The starting design is a nanobody modelled against an rRNA methyltransferase from Bacillales, whose sequence here may cover just one domain.

Target: MWIKGNGRLISITDESRVKFRTNISKSILDQLNKLAIENNTHVNYLIESGLVAVLSEGFISYNKELRPKDRVQYKTTYDKDLLENVKQFAKQHGLFINDVIEYSVKHINLENIKNSAYRNRVE

Starting nanobody: QLQLVESGGGLVQAGGSMRLSCAASRNIGYLRIGWHRQAPGKQRELVAKIGFIVPKYADSVKGRFTISRDNTKNTVYLQMNSLKVEDTAVYYCAAFDFLSGRDYWGQGTQVTVSS

A model of the two together, with the target as the first chain:
Amino acid sequence: MWIKGNGRLISITDESRVKFRTNISKSILDQLNKLAIENNTHVNYLIESGLVAVLSEGFISYNKELRPKDRVQYKTTYDKDLLENVKQFAKQHGLFINDVIEYSVKHINLENIKNSAYRNRVE
Amino acid sequence: QLQLVESGGGLVQAGGSMRLSCAASRNIGYLRIGWHRQAPGKQRELVAKIGFIVPKYADSVKGRFTISRDNTKNTVYLQMNSLKVEDTAVYYCAAFDFLSGRDYWGQGTQVTVSS
Repeated sequence: MWIKGNGRLISITDESRVKFRTNISKSILDQLNKLAIENNTHVNYLIESGLVAVLSEGFISYNKELRPKDRVQYKTTYDKDLLENVKQFAKQHGLFINDVIEYSVKHINLENIKNSAYRNRVE
Repeated sequence: QLQLVESGGGLVQAGGSMRLSCAASRNIGYLRIGWHRQAPGKQRELVAKIGFIVPKYADSVKGRFTISRDNTKNTVYLQMNSLKVEDTAVYYCAAFDFLSGRDYWGQGTQVTVSS
């Protein structure tokens, strides 16, 4: 929802998005691409769904010895506030941000997920 | 569908304290919830917001206001200390659903700070 503020359009909820690069398992990215097509959405929105679920629960059980060896560069946009909270969460648990992202994939919730219409409107 | 209900507003003397509550009709665990305010003749402005861990505040309220959340009660609080006449406004609870990208607004509660 947008209202005019000081002669410009502003988002009431501050929905700004930021670009962020990290390294993510190629196998996981391939699975996410298939899921994105099947659900008329995008990989970053799927990742955000999983991240929201993990942060909402406030718990992560990550085995650092099982970190994937097929990580490749992946850059996309994220909600600025969500990403900030993910960074803090990773720090609190002694993990890298991509550890949290990869863990979150099994927690993706597809109901009411952001989609192509949302992307065209805000990005 | 999400409903947000503000409470706790009213009249308070400058220098006093007040706590606002925002009760949500369902689980708030995946929401960014915050407070905006609108004084007469002014534009609505962000006061404070909280996602999961990291709160953020407008510069005008830093050190005086504290936002917090209680997910078991589906409620977000704004503790307002050292109130000034300039804090007089209608305070609105607002939520952003990280999953759907949708915004939700409460109806507002009046806060009046008298000198």

No experiment stands behind these structures or outcomes; all are computed predictions. Numbering runs sequentially along each chain, and residues belong to the nanobody unless assigned to the target.

The nanobody rests on a largely helical surface. Tyr30 of CDR1, Phe52 of CDR2, and Phe98 and Leu99 of CDR3 gather around target Val52, while the CDR2 backbone hydrogen-bonds to target Asn85. Arg32 and Lys49 form salt bridges with target Asp81, and the CDR3 backbone bonds to target Lys114. Each step alters the template, meaning the best design so far, and its swaps carry forward only if the variant ranks higher.

## Step 1: R32Y+A95R

R32Y+A95R ranks far lower than the template. Arg32 pairs with target Asp81, a salt bridge tyrosine cannot make, while Ala95, at the base of CDR3, has no lasting target contact. Lost charge or added bulk could be responsible, but the variant cannot be placed reliably enough to tell.

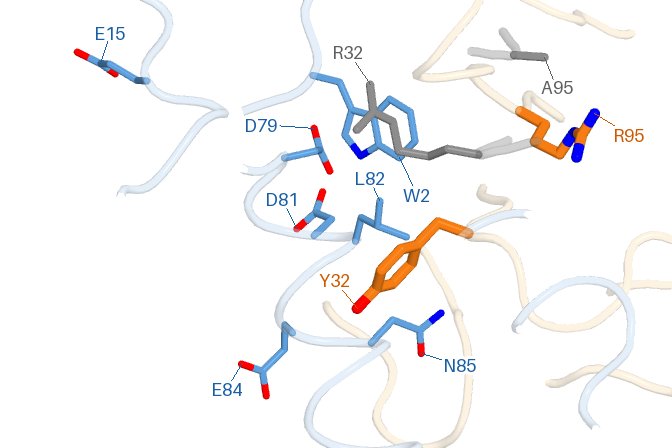
R32Y+A95R near target Asp79 and Asp81, with old side chains in gray, new ones in orange and target residues in blue. Only one of the repeated predictions is pictured each time, with dashes for its possible hydrogen bonds; the text follows the consensus of the predictions, so the two can differ.

## Step 2: Y30W

Y30W is predicted to destabilize the complex severely. Tyr30 lies against target Val52, and with tryptophan there no dependable binding arrangement emerges. The larger indole ring may not fit between CDR1 and the target helix.

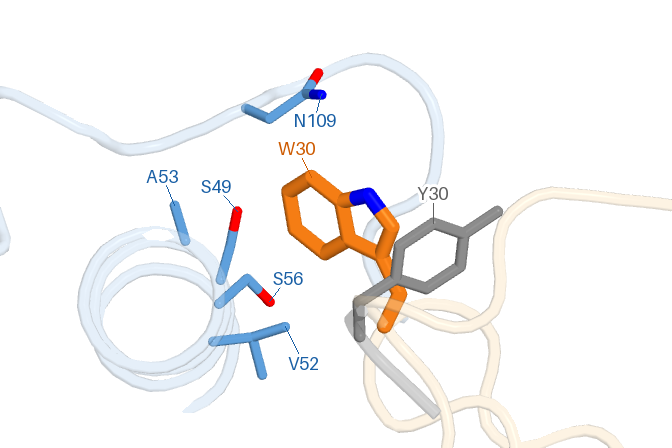
Y30W beside target Val52, Ala53 and Ser56.

## Step 3: A95T+F96Y

With A95T+F96Y, the design ranks much lower. Of these CDR3 residues, only Phe96 reaches the target, grazing its Asp79 and Tyr118. The variant's placement is uncertain, and such faint original contacts do not explain the loss; a disturbed loop shape is one possibility.

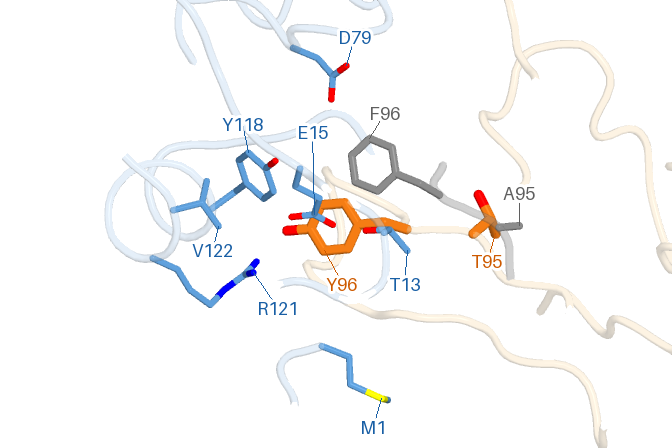
A95T+F96Y overlaid on the template's pose, near target Thr13, Asp79 and Tyr118.

## Step 4: L31F+D103S

L31F+D103S leaves the ranking essentially unchanged. Position 31 in CDR1 makes no steady target contact as leucine or phenylalanine. In CDR3, Ser103 gives up the packing and hydrogen bond of Asp103 with target Thr13, and Phe98 loses its backbone bond to target Lys114. These contacts appear dispensable in this setting.

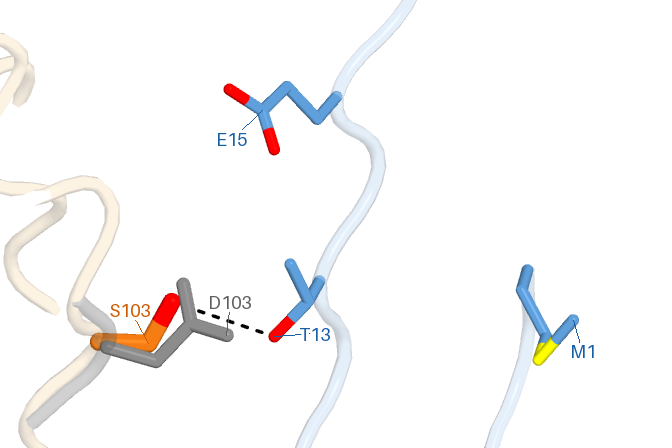
D103S with target Met1, Thr13 and Glu15.

## Step 5: A95S+F96H

The pair A95S+F96H ranks lower. Ser95 stays off the target, and His96 brushes target Asp79 but no longer Tyr118. The Phe98 backbone bond to target Lys114 disappears, though step 4 tolerates that. Greater polarity at the base of CDR3 may be the cost, with neither swap singled out.

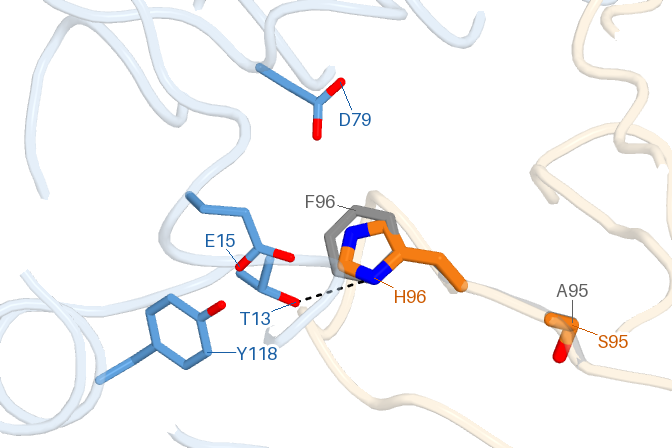
A95S+F96H near target Asp79 and Tyr118.

## Step 6: Y30F+F96M

Y30F+F96M ranks about level with the template. Phe30 keeps the contact with target Val52 and adds target Ser56, suggesting that the tyrosine hydroxyl is unnecessary. Flexible Met96 settles against target Thr13, while Leu99 loses its backbone bond to target Lys114. Gains and losses may cancel.

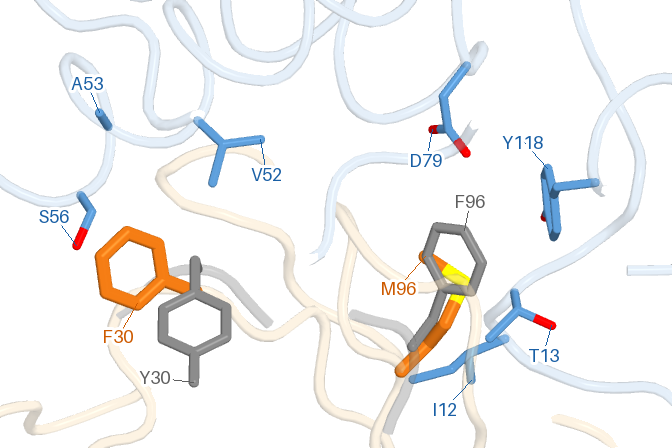
Y30F+F96M with target Thr13, Val52 and Ser56.

## Step 7: R32Q+F52G

A large destabilization of the complex is predicted for R32Q+F52G. Glutamine removes the charge facing target Asp81, and glycine deletes a ring nestled among target Val52, Leu55, Ser56, Leu82 and Asn85. Either loss could explain why the variant finds no convincing position on the target.

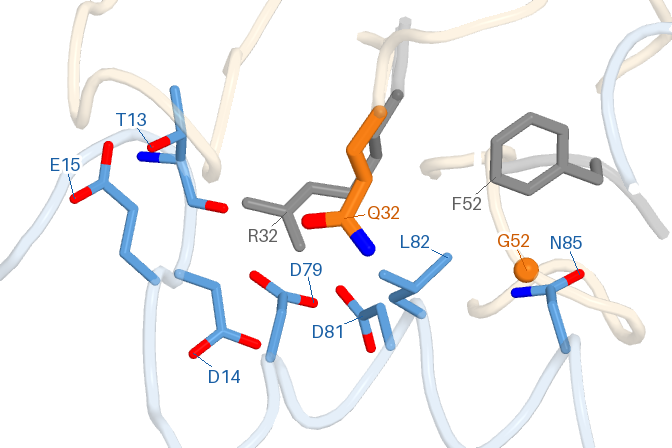
R32Q+F52G superimposed on the template's pose, with target Asp81, Leu82 and Asn85.

## Step 8: Y30K

Y30K makes no appreciable difference to the ranking. Lys30 touches target Val52, as tyrosine does, and also target Ser56. Its hydrocarbon stem probably stands in for the ring, so this site seems not to need an aromatic residue.

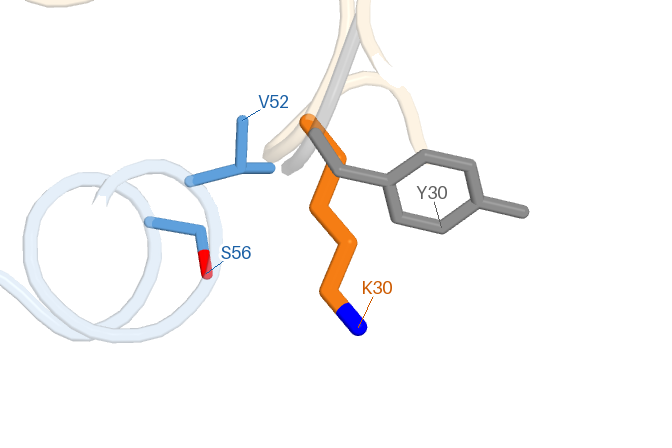
Y30K beside target Val52 and Ser56.

## Step 9: G29R+R32K

G29R+R32K ranks higher and becomes the template. In CDR1, Arg29 leans on target Ser56, where Gly29 offers a backbone hydrogen bond. Lys32 retains the packing and salt bridge with target Asp81 and also pairs with target Asp79. Its compact charged tip may suit these neighbouring carboxylates, although this step alone cannot divide the credit.

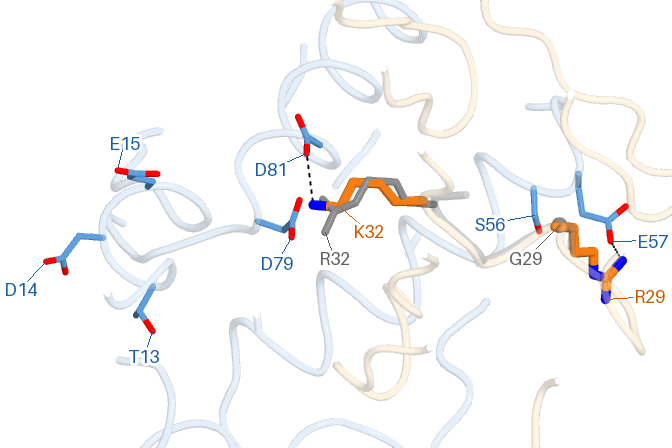
G29R+R32K with target Ser56, Asp79 and Asp81.

## Step 10: K32R+F98Y

K32R+F98Y is predicted to destabilize the complex. Arg32 keeps the lysine's salt bridges and also reaches target Thr13, Asp14 and Glu15. Tyr98 preserves the ring's packing and adds a hydrogen bond to target Asp81. Elsewhere, Lys49 gains target Glu15 and Arg29 leaves target Ser56. The richer network does not explain the decline, though burying polar groups can cost more than their new bonds repay.

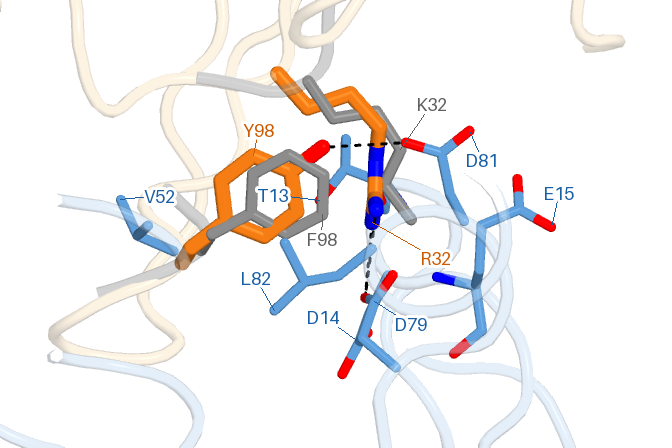
K32R+F98Y among target Asp14, Glu15, Asp79 and Asp81.

## Step 11: F52Y+I53S

The CDR2 pair F52Y+I53S ranks far lower, with no trustworthy model of the complex. Tyrosine brings a hydroxyl toward the patch around target Leu55 and Leu82, while serine removes the hydrocarbon that Ile53 lays on target Gln88 and Phe89. Both plausibly spoil nonpolar packing.

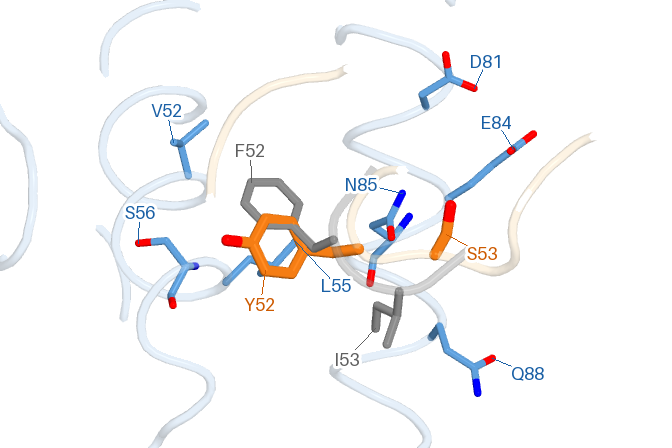
F52Y+I53S laid onto the template's pose, near target Leu55, Asn85 and Gln88.

## Step 12: I53T+V54A

I53T+V54A drops the design much lower in rank. In the template, Ile53 and Val54 cover the target helix carrying Glu84, Asn85, Gln88 and Phe89. The variant's contacts are uncertain, but smaller side chains would cover less of that helix and might loosen the backbone bonds to target Asn85.

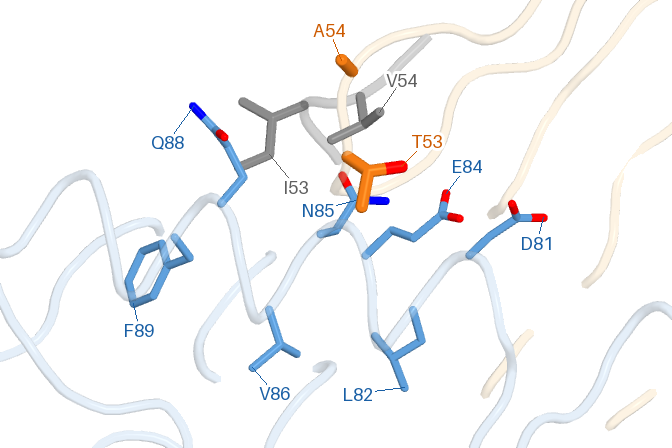
I53T+V54A overlaid on the template's pose, with target Asn85, Gln88 and Phe89.

## Step 13: K32R

On its own, K32R ranks lower. Arginine still bridges to target Asp79 and Asp81, but Phe52 loses its backbone bond to target Asn85. The broader guanidinium group may nudge CDR2 aside. This isolates a preference for lysine in this template, and suggests that the same swap contributes to the decline in step 10.

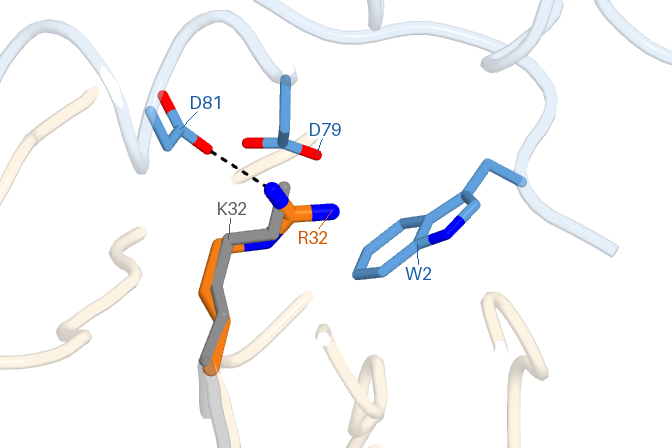
K32R with target Trp2, Asp79 and Asp81.

## Step 14: R29M+L99S

R29M+L99S is predicted to destabilize the complex greatly. Methionine removes the charge from the side chain beside target Ser56. Serine shortens Leu99, which rests on target Ser49 and bonds through its backbone to target Lys114. Lost CDR3 packing is a plausible cause, but the swaps are not separated and the new geometry is unreliable.

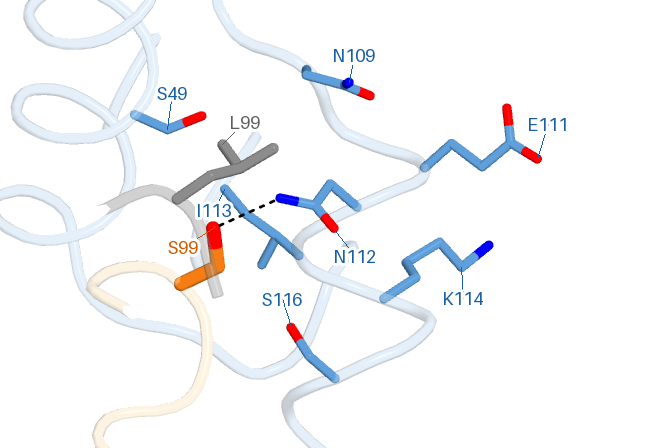
L99S near target Ser49, Ile113 and Lys114.

## Step 15: V54H+L99W

The variant V54H+L99W ranks far lower and has no well-defined placement. Rings replace the aliphatic side chains that meet target Asn85 and Gln88 from CDR2 and target Ser49 from CDR3. Crowding at either site could disrupt the nearby backbone hydrogen bonds.

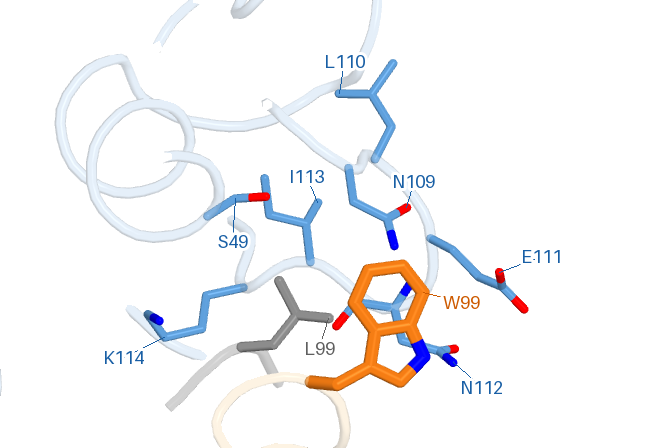
L99W superimposed on the template's pose, near target Ser49, Asn109 and Lys114.

## Step 16: K32R+F52Y

K32R+F52Y ranks far lower than the template. Since K32R alone costs less, the additional damage points to F52Y. No reliable new contacts can be read, but the site of Phe52, lined by target Val52, Leu55 and Leu82, probably offers a hydroxyl neither room nor a partner. Step 11 fits that reading.

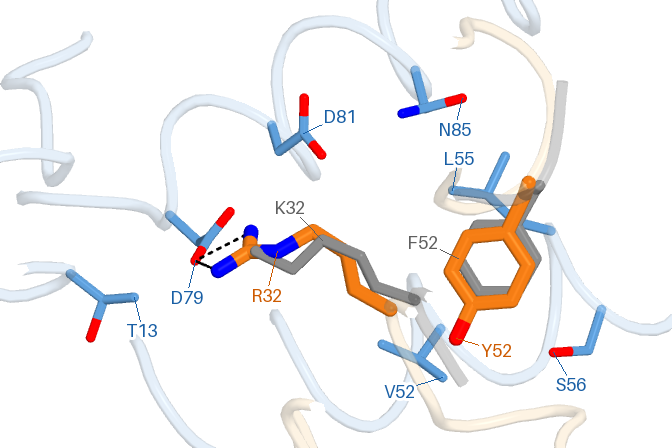
K32R+F52Y with target Val52, Leu55, Asp81 and Asn85.

## Step 17: Y30T

Y30T is predicted to stabilize the complex and is carried forward. Tyr30 in this template touches target Val52 and Ser56, whereas Thr30 keeps only the valine. A small branched side chain may supply that packing while letting CDR1 sit more comfortably. This agrees with a site that tolerates phenylalanine and lysine but disfavors bulky tryptophan.

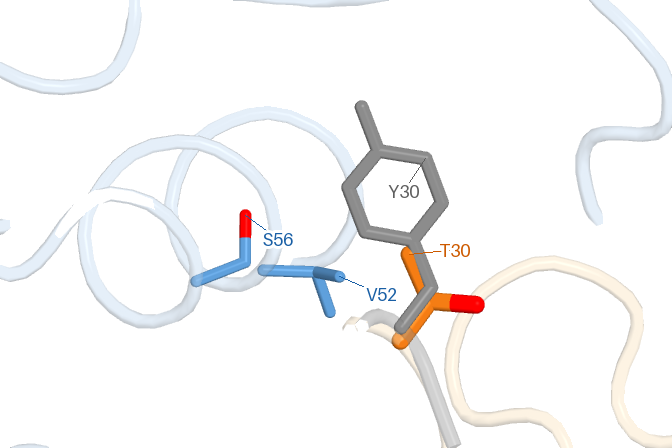
Y30T beside target Val52 and Ser56.

## Step 18: P55A+S100T

P55A+S100T ranks higher, and both swaps join the template. In CDR3, Ser100 only skims target Asn112, Lys114 and Tyr118, while Thr100, with its extra methyl, sits against that asparagine. Position 55 has no steady target contact before or after, though removing proline could relax CDR2. Either swap may supply the gain, which comes despite Lys32 losing its bridge to target Asp79.

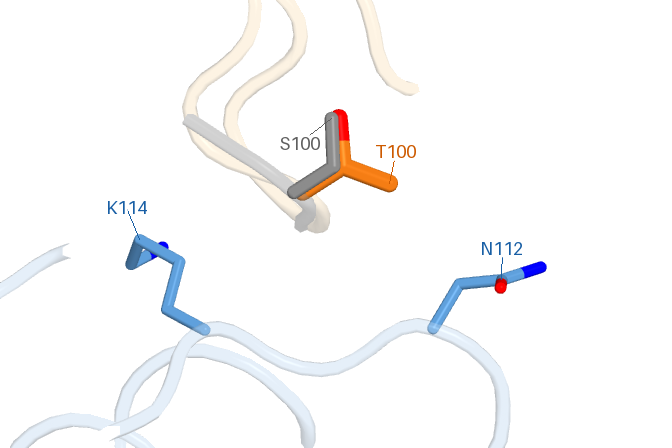
S100T with target Asn112 and Lys114.

## Step 19: T100A+Y104L

T100A+Y104L ranks much lower. Ala100 retains only a glancing contact with target Asn112, and neither residue at CDR3 position 104 steadily engages the target. The nanobody shifts, bringing Leu99 against target Val52. Lost threonine packing or lost loop support from Tyr104 could underlie the fall.

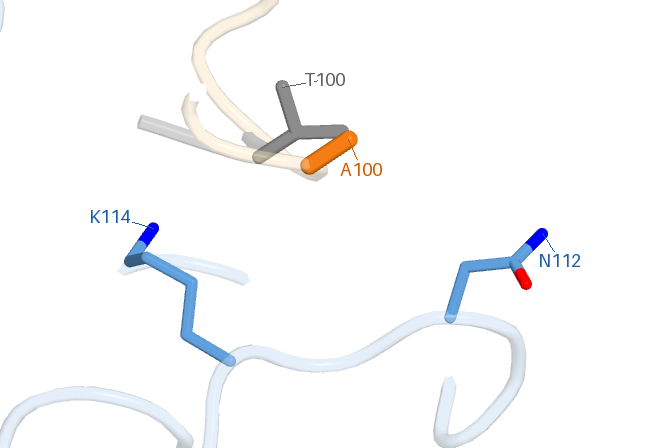
T100A with target Asn112 and Lys114.

## The design and its target

The best design is the template from step 18. It carries G29R+Y30T+R32K+P55A+S100T and ranks far higher than the start, with a confidently predicted interface.

Final nanobody: QLQLVESGGGLVQAGGSMRLSCAASRNIRTLKIGWHRQAPGKQRELVAKIGFIVAKYADSVKGRFTISRDNTKNTVYLQMNSLKVEDTAVYYCAAFDFLTGRDYWGQGTQVTVSS

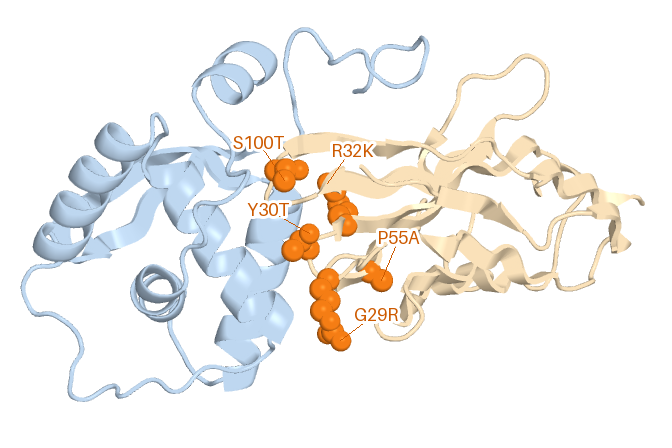
The whole final complex, with the target in pale blue, the nanobody in pale orange and side chains that differ from the start as orange spheres.

The predictions favor a nonpolar centre, with Phe52 and Phe98 against target Val52 and Leu82. Around it, aliphatic Ile53 and Val54 cover the helix near target Gln88, the CDR2 backbone bonds to target Asn85, and Leu99 meets target Ser49. The evidence for keeping these aliphatic residues comes only from paired swaps.

The target's acidic patch is matched by positive charge: Lys32 and Lys49 face target Asp81, and Lys56 faces target Glu84, with lysine preferred to arginine at position 32. Compact threonine suits position 30. Arg29, which in the final model bonds through its backbone to target Ser56, belongs to a favorable pair, as do Ala55 and Thr100, the latter against target Asn112.

The predictions argue against tryptophan at nanobody position 30, a hydroxyl on Phe52, and combinations that neutralize position 32, resize the aliphatic contacts or make positions 95 and 96 more polar. On this surface they favor side chains that fit closely over those that simply add polar contacts.